# Nanobody recognition of a fish cystatin domain

The surface covered by the binder is made of the target's N-terminal tail, the start of a helix, a hairpin of two strands, and a loop bearing a proline and a tryptophan. The target is a cystatin domain-containing protein from teleost fish, and the binder is a nanobody. All structures and outcomes here come from computer prediction, and none has been confirmed by experiment.

Target sequence: MGGRSEASMDEQGVKDALQYAVVEHNKERNDLYISQVAKVVKVEKQVVAGIKYYFTVEMARTSCRKGGVEKLCAVHDDPEIAAPYECTFDVWSQPWIHSIVVTKGCNH

Starting nanobody: QVQLQESGGGLVQAGGSLRLSCAASGSISSNNLWTWYRQAPGKQREWVATMVSGVKLYYASSVEGRFTLSRDNAKNTVYLQMNSLKPEDTAVYYCNLNQDYGEYWGQGTQVTVSS

Predicted structure:
Amino acid sequence: MGGRSEASMDEQGVKDALQYAVVEHNKERNDLYISQVAKVVKVEKQVVAGIKYYFTVEMARTSCRKGGVEKLCAVHDDPEIAAPYECTFDVWSQPWIHSIVVTKGCNH
Amino acid sequence: QVQLQESGGGLVQAGGSLRLSCAASGSISSNNLWTWYRQAPGKQREWVATMVSGVKLYYASSVEGRFTLSRDNAKNTVYLQMNSLKPEDTAVYYCNLNQDYGEYWGQGTQVTVSS
């Protein structure tokens, strides 16, 4: 098992893992608005049985509502609604068993 | 930095065989995932097979029993032996190496299986 190493948002696996975590985050929240990543603070990964990705991100509410039809979801222009908050997502991907497991920690 | 080069693609009749190679230039960590993906025109990229740290082998159900992964550590090369090929195996096949400090993709090799 390798140690944790720095990873880049240029990696396709990193992009896919973060997208999955954000979709799951929005499903779990009882909020009228969709949140999106406003800033990527840190990305790490670890080769285990599969790949485990570790994200530290700043999330913020967008102008898009859950169930809306908007294609572009910009961070809300009212800072009290946008209300940025920090989250961590640990995303463990094992494609051969079709498993992606997200563990999150948000300080909201 | 690592660069990957696929080779071994081509045109083959259904029922035939091809052997794909993926050779790496650069440093390979002992903990890595070597993965073959494939993508047919207009379709999403599909996972085919993965070798975990050179020992554990996993295959998509659509290819299990027909495709076999192997490696040559001295050459930093993995192979995909493709037997009993079907027209639905037609795709560009991509090699992927995911390891410490990077994820690398080859440029792809075309496999075309005619009926």
């Amino acid at each position: 098992m390798g140690g944790r190493s720095e990873a880049s948002m240029d990696e396709q696996g990193v992009k896919d893992a973060l997208q999955y975590a954000v979709v799951e985050h929005n499903k779990e929240r009882n909020d009228l608005y969709i949140s999106q990543v406003a800033k990527v603070v840190k990305v790490e990964k670890q080769v285990v049985a599969g790949i485990k990705y570790y994200f530290t991100v700043e999330m913020a509410r967008t102008s898009c509502r859950k169930g809306g039809v908007e294609k572009l979801c910009a961070v809300h222009d009212d800072p009290e609604i946008a209300a940025p908050y920090e989250c961590t997502f640990d995303v463990w991907s094992q494609p051969w068993i079709h498993s992606i497991v997200v563990t999150k920690g948000c300080n909201h | 930095q690592v660069q990957l080069q696929e080779s071994g693609g081509g045109l083959v009749q259904a029922g035939g065989s091809l052997r794909l190679s993926c050779a790496a230039s650069g440093s390979i960590s002992s903990n890595n995932l070597w993965t073959w993906y494939r993508q047919a025109p207009g379709k999403q990229r599909e996972w085919v097979a993965t070798m975990v740290s050179g020992v554990k082998l996993y295959y998509a159900s659509s290819v299990e029993g027909r495709f076999t992964l192997s490696r040559d550590n001295a050459k930093n090369t993995v192979y995909l032996q493709m037997n009993s090929l079907k027209p639905e195996d037609t795709a560009v096949y991509y090699c992927n190496l995911n390891q410490d400090y990077g994820e690398y993709w080859g440029q792809g090799t075309q496999v075309t299986v005619s009926s």

Residues are numbered sequentially along each chain, without an antibody numbering scheme. In the starting model, CDR1 lies against target M1, G2 and hairpin residues V47, G50 and I51. CDR2 and framework W47 gather around target W96. CDR3 hydrogen-bonds to target K45 and Y53 and reaches the helix at Q12 and G13. Each step makes substitutions in the nanobody and is compared with the best design so far.

## The tryptophan loop and CDR3

Step 1 combines Y58I and D100I. Binder Y58 rests against target W96, while D100 only grazes target G3, S5 and V47. Predicted binding is much weaker, and the starting design stays. The variant has no reliable pose, so contacts cannot show whether the loss of a ring or of a carboxylate matters more.

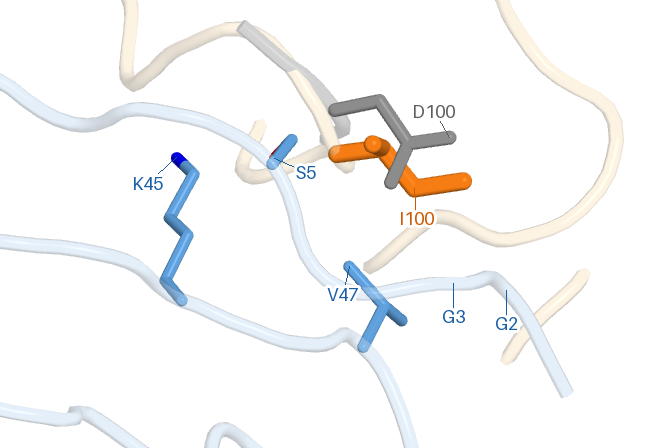
D100I overlaid on the earlier pose near target G3, S5 and V47, with the old side chain gray, the new one orange and target residues blue. These views use one predicted model apiece and draw its polar contacts as dashes; the description keeps to bonds found in a majority of the models.

Step 2 makes E103I alone. Binder E103 hydrogen-bonds to the backbone of target Q12 and G13, while lying close to the like charge of target E11. The substitution is predicted to be severely damaging and is dropped. No dependable pose emerges. Backbone NH groups at the start of a helix lack partners within it and often welcome a carboxylate, which isoleucine cannot supply. That benefit probably outweighs the repulsion from E11.

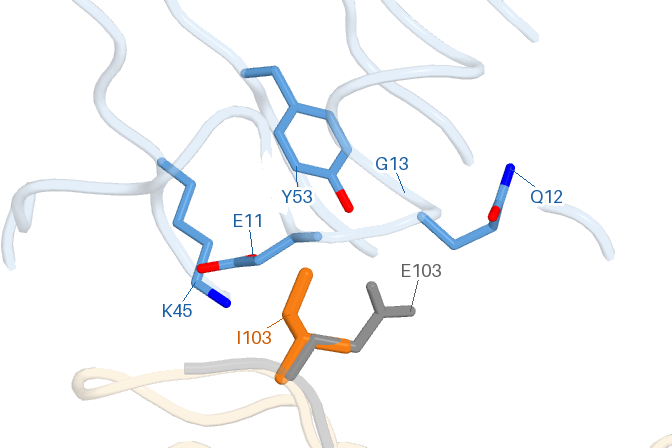
E103I overlaid on the earlier pose beside target E11, Q12 and G13.

Step 3 pairs T50I with Y58H, at binder positions that both touch target W96. The pair is expected to enhance affinity and is carried forward. H58 keeps the contact with W96, and I50 now meets target P95 as well. A larger, nonpolar side chain plausibly suits the proline and indole rings better than threonine does, though either substitution could contribute.

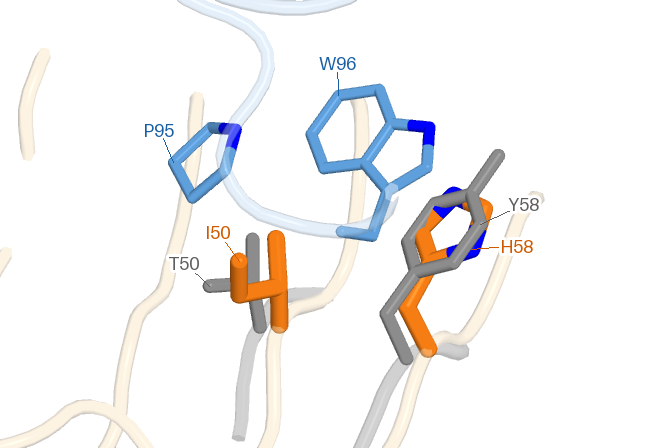
T50I and Y58H beside target P95 and W96.

Step 4 introduces I50G and E103D. Binder I50 covers target P95 and W96, and E103 bonds to the target backbone at Q12 and G13. Predicted binding is reduced, and neither is kept. Binder G50 makes no lasting contact, while D103 remains near target E11 and keeps the bond to G13 but loses the one to Q12. Both side chains may simply be too short, and their shares of the loss cannot be separated.

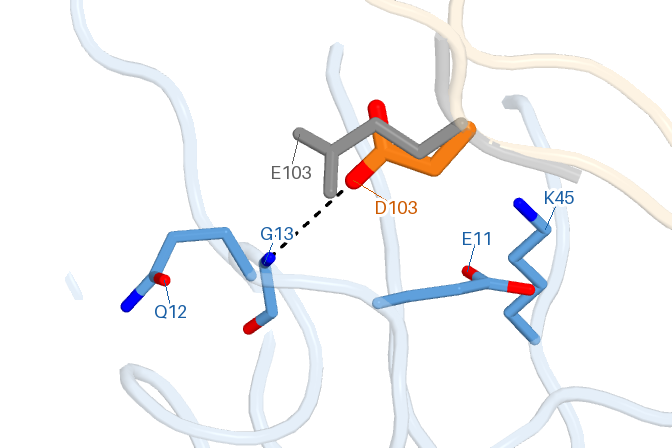
E103D beside target E11, Q12, G13 and K45.

## CDR3 along the tail and strand

Step 5 tests D100I with G102H. In the best design so far, binder D100 and G102 use their backbones to hydrogen-bond to target S5 and K45, respectively. The variant is expected to be a far weaker binder and is set aside. The model cannot place it with confidence. Backbone bonds depend on loop shape, which a branched residue at 100 or a side chain added at 102 might disturb.

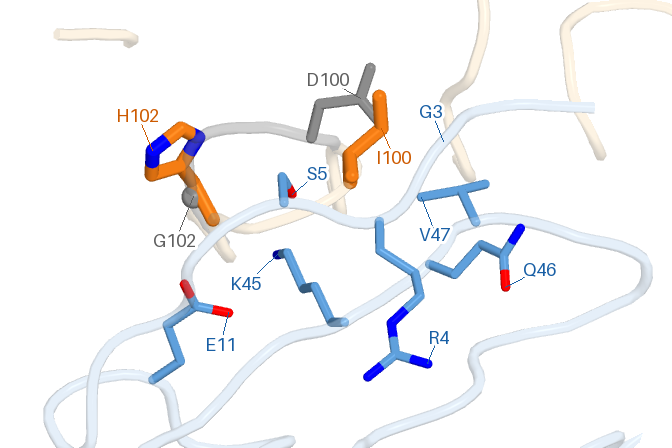
D100I and G102H overlaid on the earlier pose near target S5, K45 and V47.

Step 6 makes the single substitution Y101N, replacing a binder ring that merely brushes target S5. Predicted binding is stronger, and N101 joins the best design so far. The asparagine has no persistent contact with the target, so contacts do not explain the gain. A small polar residue may better suit this turn of CDR3.

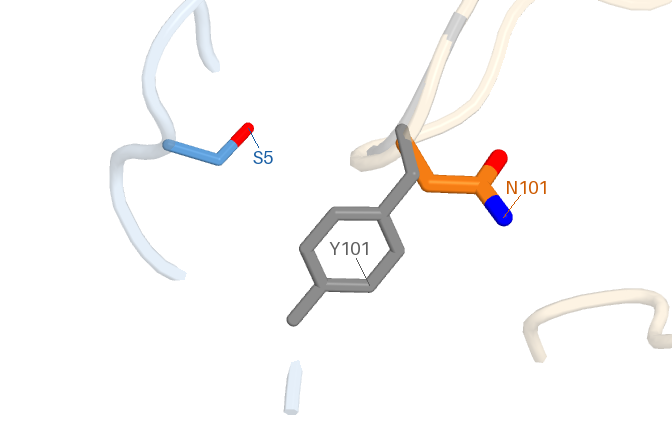
Y101N near target S5.

## CDR1 at the hairpin, with its neighbors

Step 7 brings together N31Y, L33Q and W34M. At this stage binder N31 touches target G2 and V47, L33 lies against target I51, and W34 has no stable contact. The combination is predicted to be advantageous, and all three are retained. Y31 reaches target M1 in addition to G2 and V47, Q33 stays against I51, and M34 remains out of contact. A broad ring spanning tail and hairpin is a plausible source of the gain, but this step isolates none of the substitutions.

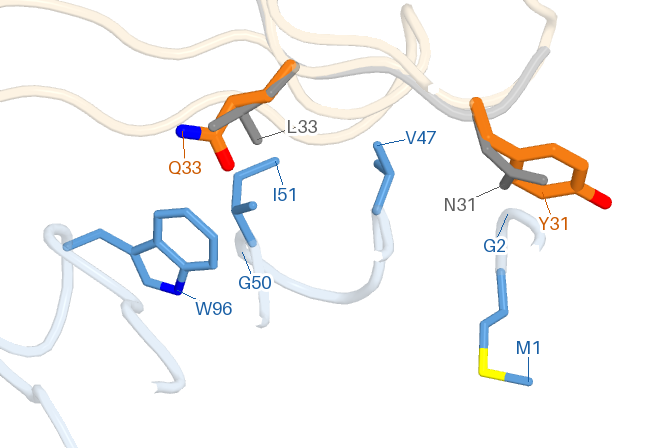
N31Y and L33Q among target M1, G2, V47, G50 and I51.

Step 8 applies Y31N, I50T and H58Y, each restoring a starting residue. Binder Y31 spans target M1, G2 and V47, I50 meets P95 and W96, and H58 touches W96. Predicted binding is greatly reduced, so the step 7 design stands. N31 hydrogen-bonds to the backbone of target V47 but loses M1 and G2. T50 loses P95, Y58 still touches W96, and binder Q33 gains a hydrogen bond to the backbone of target G50. The new polar bonds apparently do not make up for the lost nonpolar coverage.

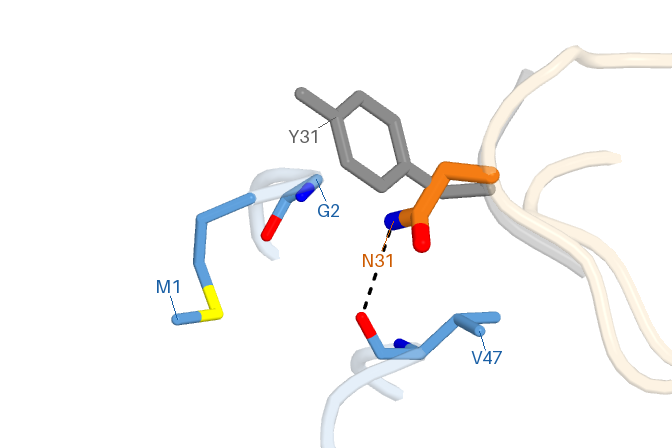
Y31N beside target M1, G2 and V47.

## The strands and the flanking loops

Step 9 makes N98W alone. Binder N98 hydrogen-bonds to target K45 and Y53 and sits against I51. The substitution is expected to reduce affinity sharply and is discarded. No credible pose is found. The small amide probably fits a confined polar site, where an indole would be too bulky and could not reproduce its bonds.

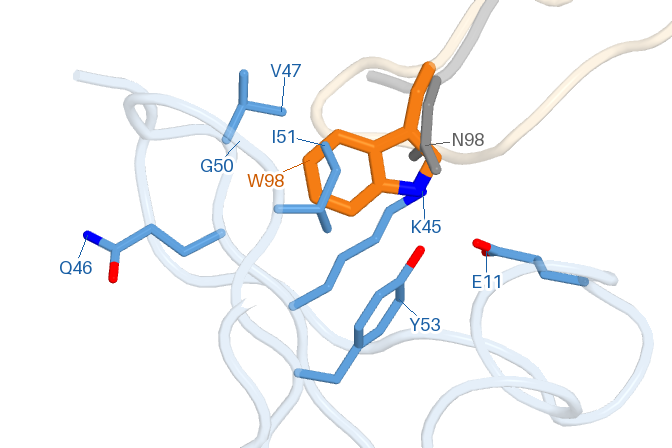
N98W overlaid on the earlier pose near target K45, I51 and Y53.

Step 10 couples Q33K with H58E. Binder Q33 contacts target I51, and H58 contacts target W96. Predicted binding is far weaker, and both are left behind. The placement of the variant is uncertain, so contacts offer no explanation. Each substitution puts a charge beside a hydrophobic residue, where shedding water could be costly.

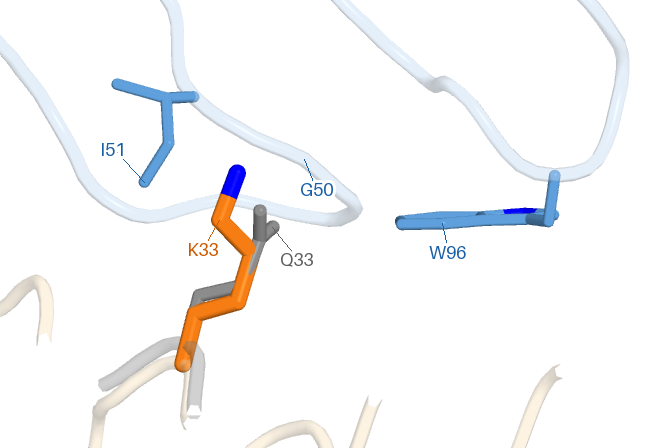
Q33K and H58E's neighbor W96 aside, the view shows Q33K overlaid on the earlier pose near target G50 and I51.

Step 11 joins Y31K and N98R. Binder Y31 covers target M1, G2 and V47, while N98 bonds to target K45 and Y53. The pair is predicted to be highly damaging and is not adopted. Again the model settles on no trustworthy pose. Arginine would bring bulk and positive charge close to K45, and lysine lacks the flat face of tyrosine; either could be responsible.

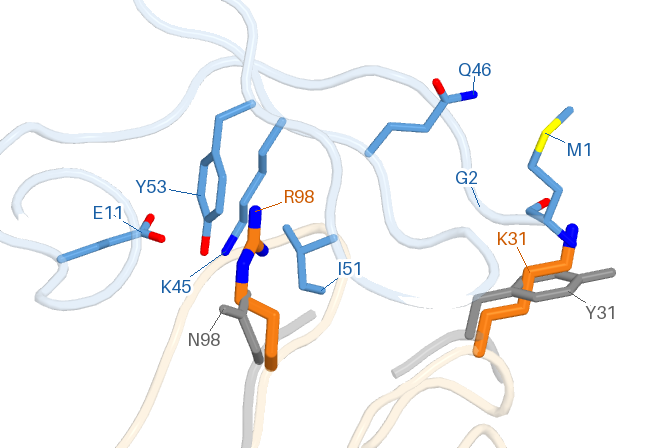
N98R and Y31K overlaid on the earlier pose near target M1, G2, K45 and Y53.

## CDR2 and the adjoining loops

Step 12 comprises I50W, H58F and D100S. Binder I50 lies against target P95 and W96, H58 against W96, and the D100 backbone bonds to target S5. This variant is expected to be a much weaker binder and is passed over. It is modelled in another pose, with W50 against target M9, K15, L18 and Q19, F58 against V37 and V40, and S100 grazing V23 and K27. Tryptophan may be too large for the original site, although the move cannot be assigned to one substitution.

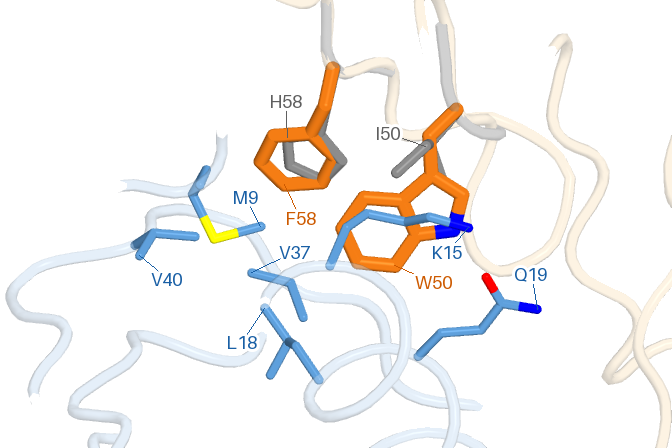
I50W and H58F, with the old binder overlaid on the new pose, near target M9, K15, L18, Q19, V37 and V40.

Step 13 combines N32Y and I50T. Binder N32 only skims target V47, whereas I50 engages target P95 and W96. Predicted binding is much reduced, and the best design so far is unchanged. Y32 still only skims V47, T50 loses P95, and binder Q33 again bonds to the backbone of target G50. The resemblance to step 8 suggests that the P95 contact matters, though I50T is never tested alone.

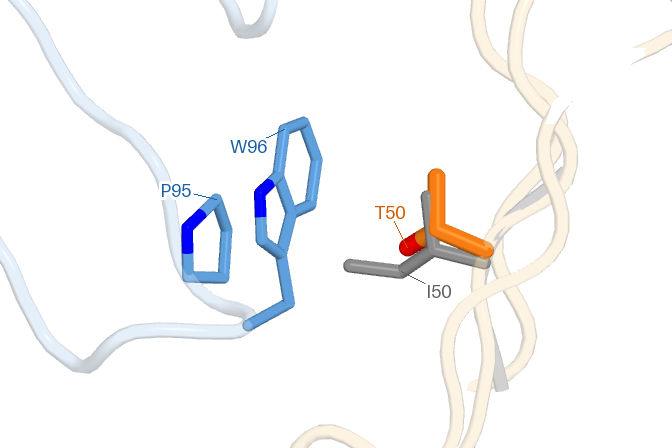
I50T beside target P95 and W96.

## The helix and the interface as a whole

Step 14 makes E103S alone. Binder E103 touches target E11 and Q12 and bonds to the backbone of Q12 and G13. The substitution is expected to reduce affinity substantially and is rejected. S103 still touches E11 but loses the hydrogen bonds, and binder W105 loses its contact with Q12. Removing the charge clash evidently does not compensate. Together with isoleucine and aspartate, this points to a need for both the carboxylate and the reach of glutamate.

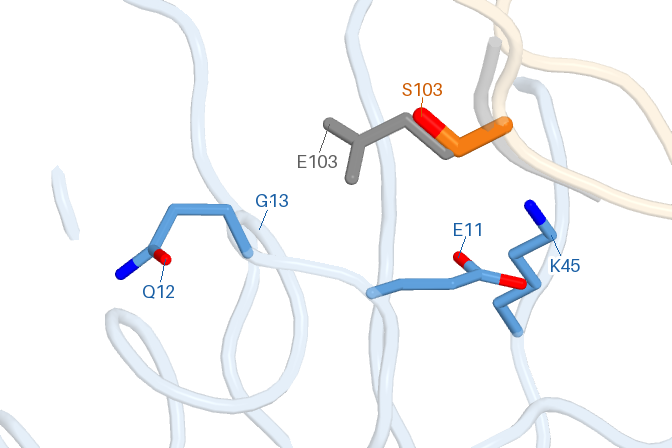
E103S beside target E11, Q12 and G13.

Step 15 pairs I50V with D100G. Binder I50 contacts target P95 and W96, and D100 makes its backbone bond to target S5. Predicted binding is considerably weaker, and neither goes forward. With no convincing pose, the cause stays open: valine offers less nonpolar surface, and glycine may loosen CDR3.

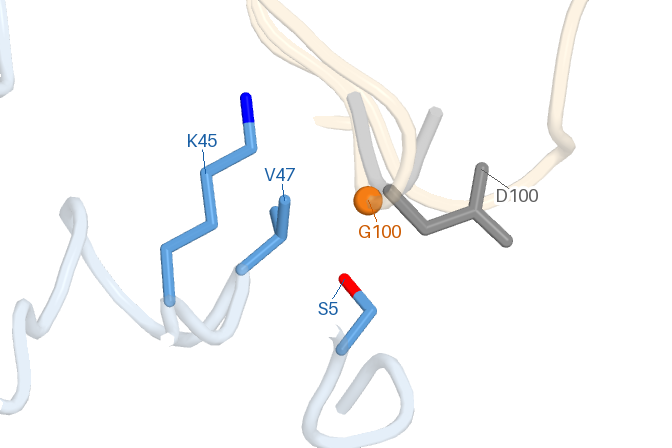
D100G overlaid on the earlier pose near target S5, K45 and V47.

Step 16 makes Y31F, V52I and D100T. Binder Y31 covers target M1, G2 and V47, V52 touches target W96, and D100 bonds to target S5. Despite the modest chemistry of the first two, the set is predicted to be strongly damaging and is not kept. F31 now meets target K52, D90, W92 and V101, I52 meets V101, and T100 grazes R4, K52 and Y54. Binder E103 and W105 both lose contact with target Q12. The nanobody appears to have moved to another face, possibly because CDR3 changes shape without D100.

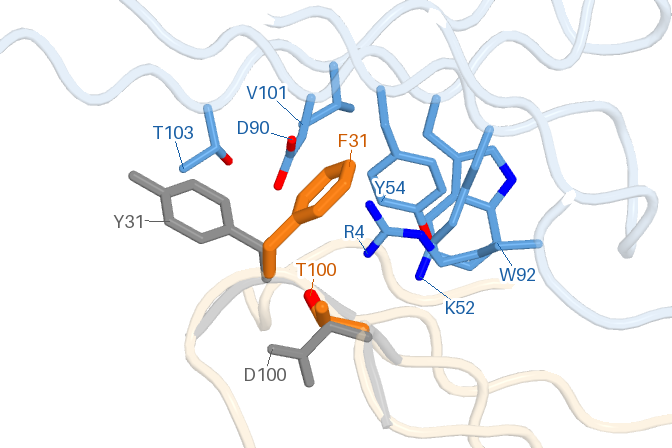
Y31F and D100T, with the old binder overlaid on the new pose, near target R4, K52, Y54, D90, W92 and V101.

## What the target asks of a binder

The best design overall is that of step 7, carrying N31Y, L33Q, W34M, T50I, Y58H and Y101N. Its predicted binding is much stronger than that of the starting nanobody, and its interface is modelled with confidence.

Final nanobody: QVQLQESGGGLVQAGGSLRLSCAASGSISSYNQMTWYRQAPGKQREWVAIMVSGVKLHYASSVEGRFTLSRDNAKNTVYLQMNSLKPEDTAVYYCNLNQDNGEYWGQGTQVTVSS

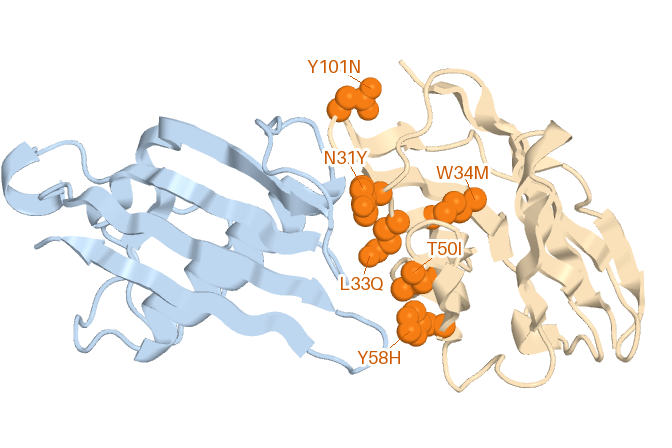
The whole final complex, with the target pale blue, the binder pale orange and side chains that differ from the start as orange spheres.

The predictions favor nonpolar and aromatic cover for the target's exposed hydrophobic residues. Around target P95 and W96, this means isoleucine at binder position 50, supported by W47, V52 and H58. At the tail and hairpin, it means tyrosine at 31 across target M1, G2 and V47, with an uncharged residue such as glutamine at 33 against target I51. These preferences rest on combined substitutions.

In CDR3, the predictions favor precise polar contacts, and single substitutions give firmer evidence. Binder N98 supplies a compact amide for target K45 and Y53, and E103 a long acidic side chain for the backbone of target Q12 and G13. At 101, asparagine is preferred to tyrosine. Binder Q99, D100 and G102 provide backbone bonds to target K45 and S5. Every variant lacking D100 is predicted to bind far more weakly, although each carries other substitutions too.

On this computed evidence, a designer should avoid bulk at 98, loss of the acid at 103, smaller or much larger residues at 50, new charges beside the hydrophobic patches, and changes likely to reshape CDR3 at 100 or 102.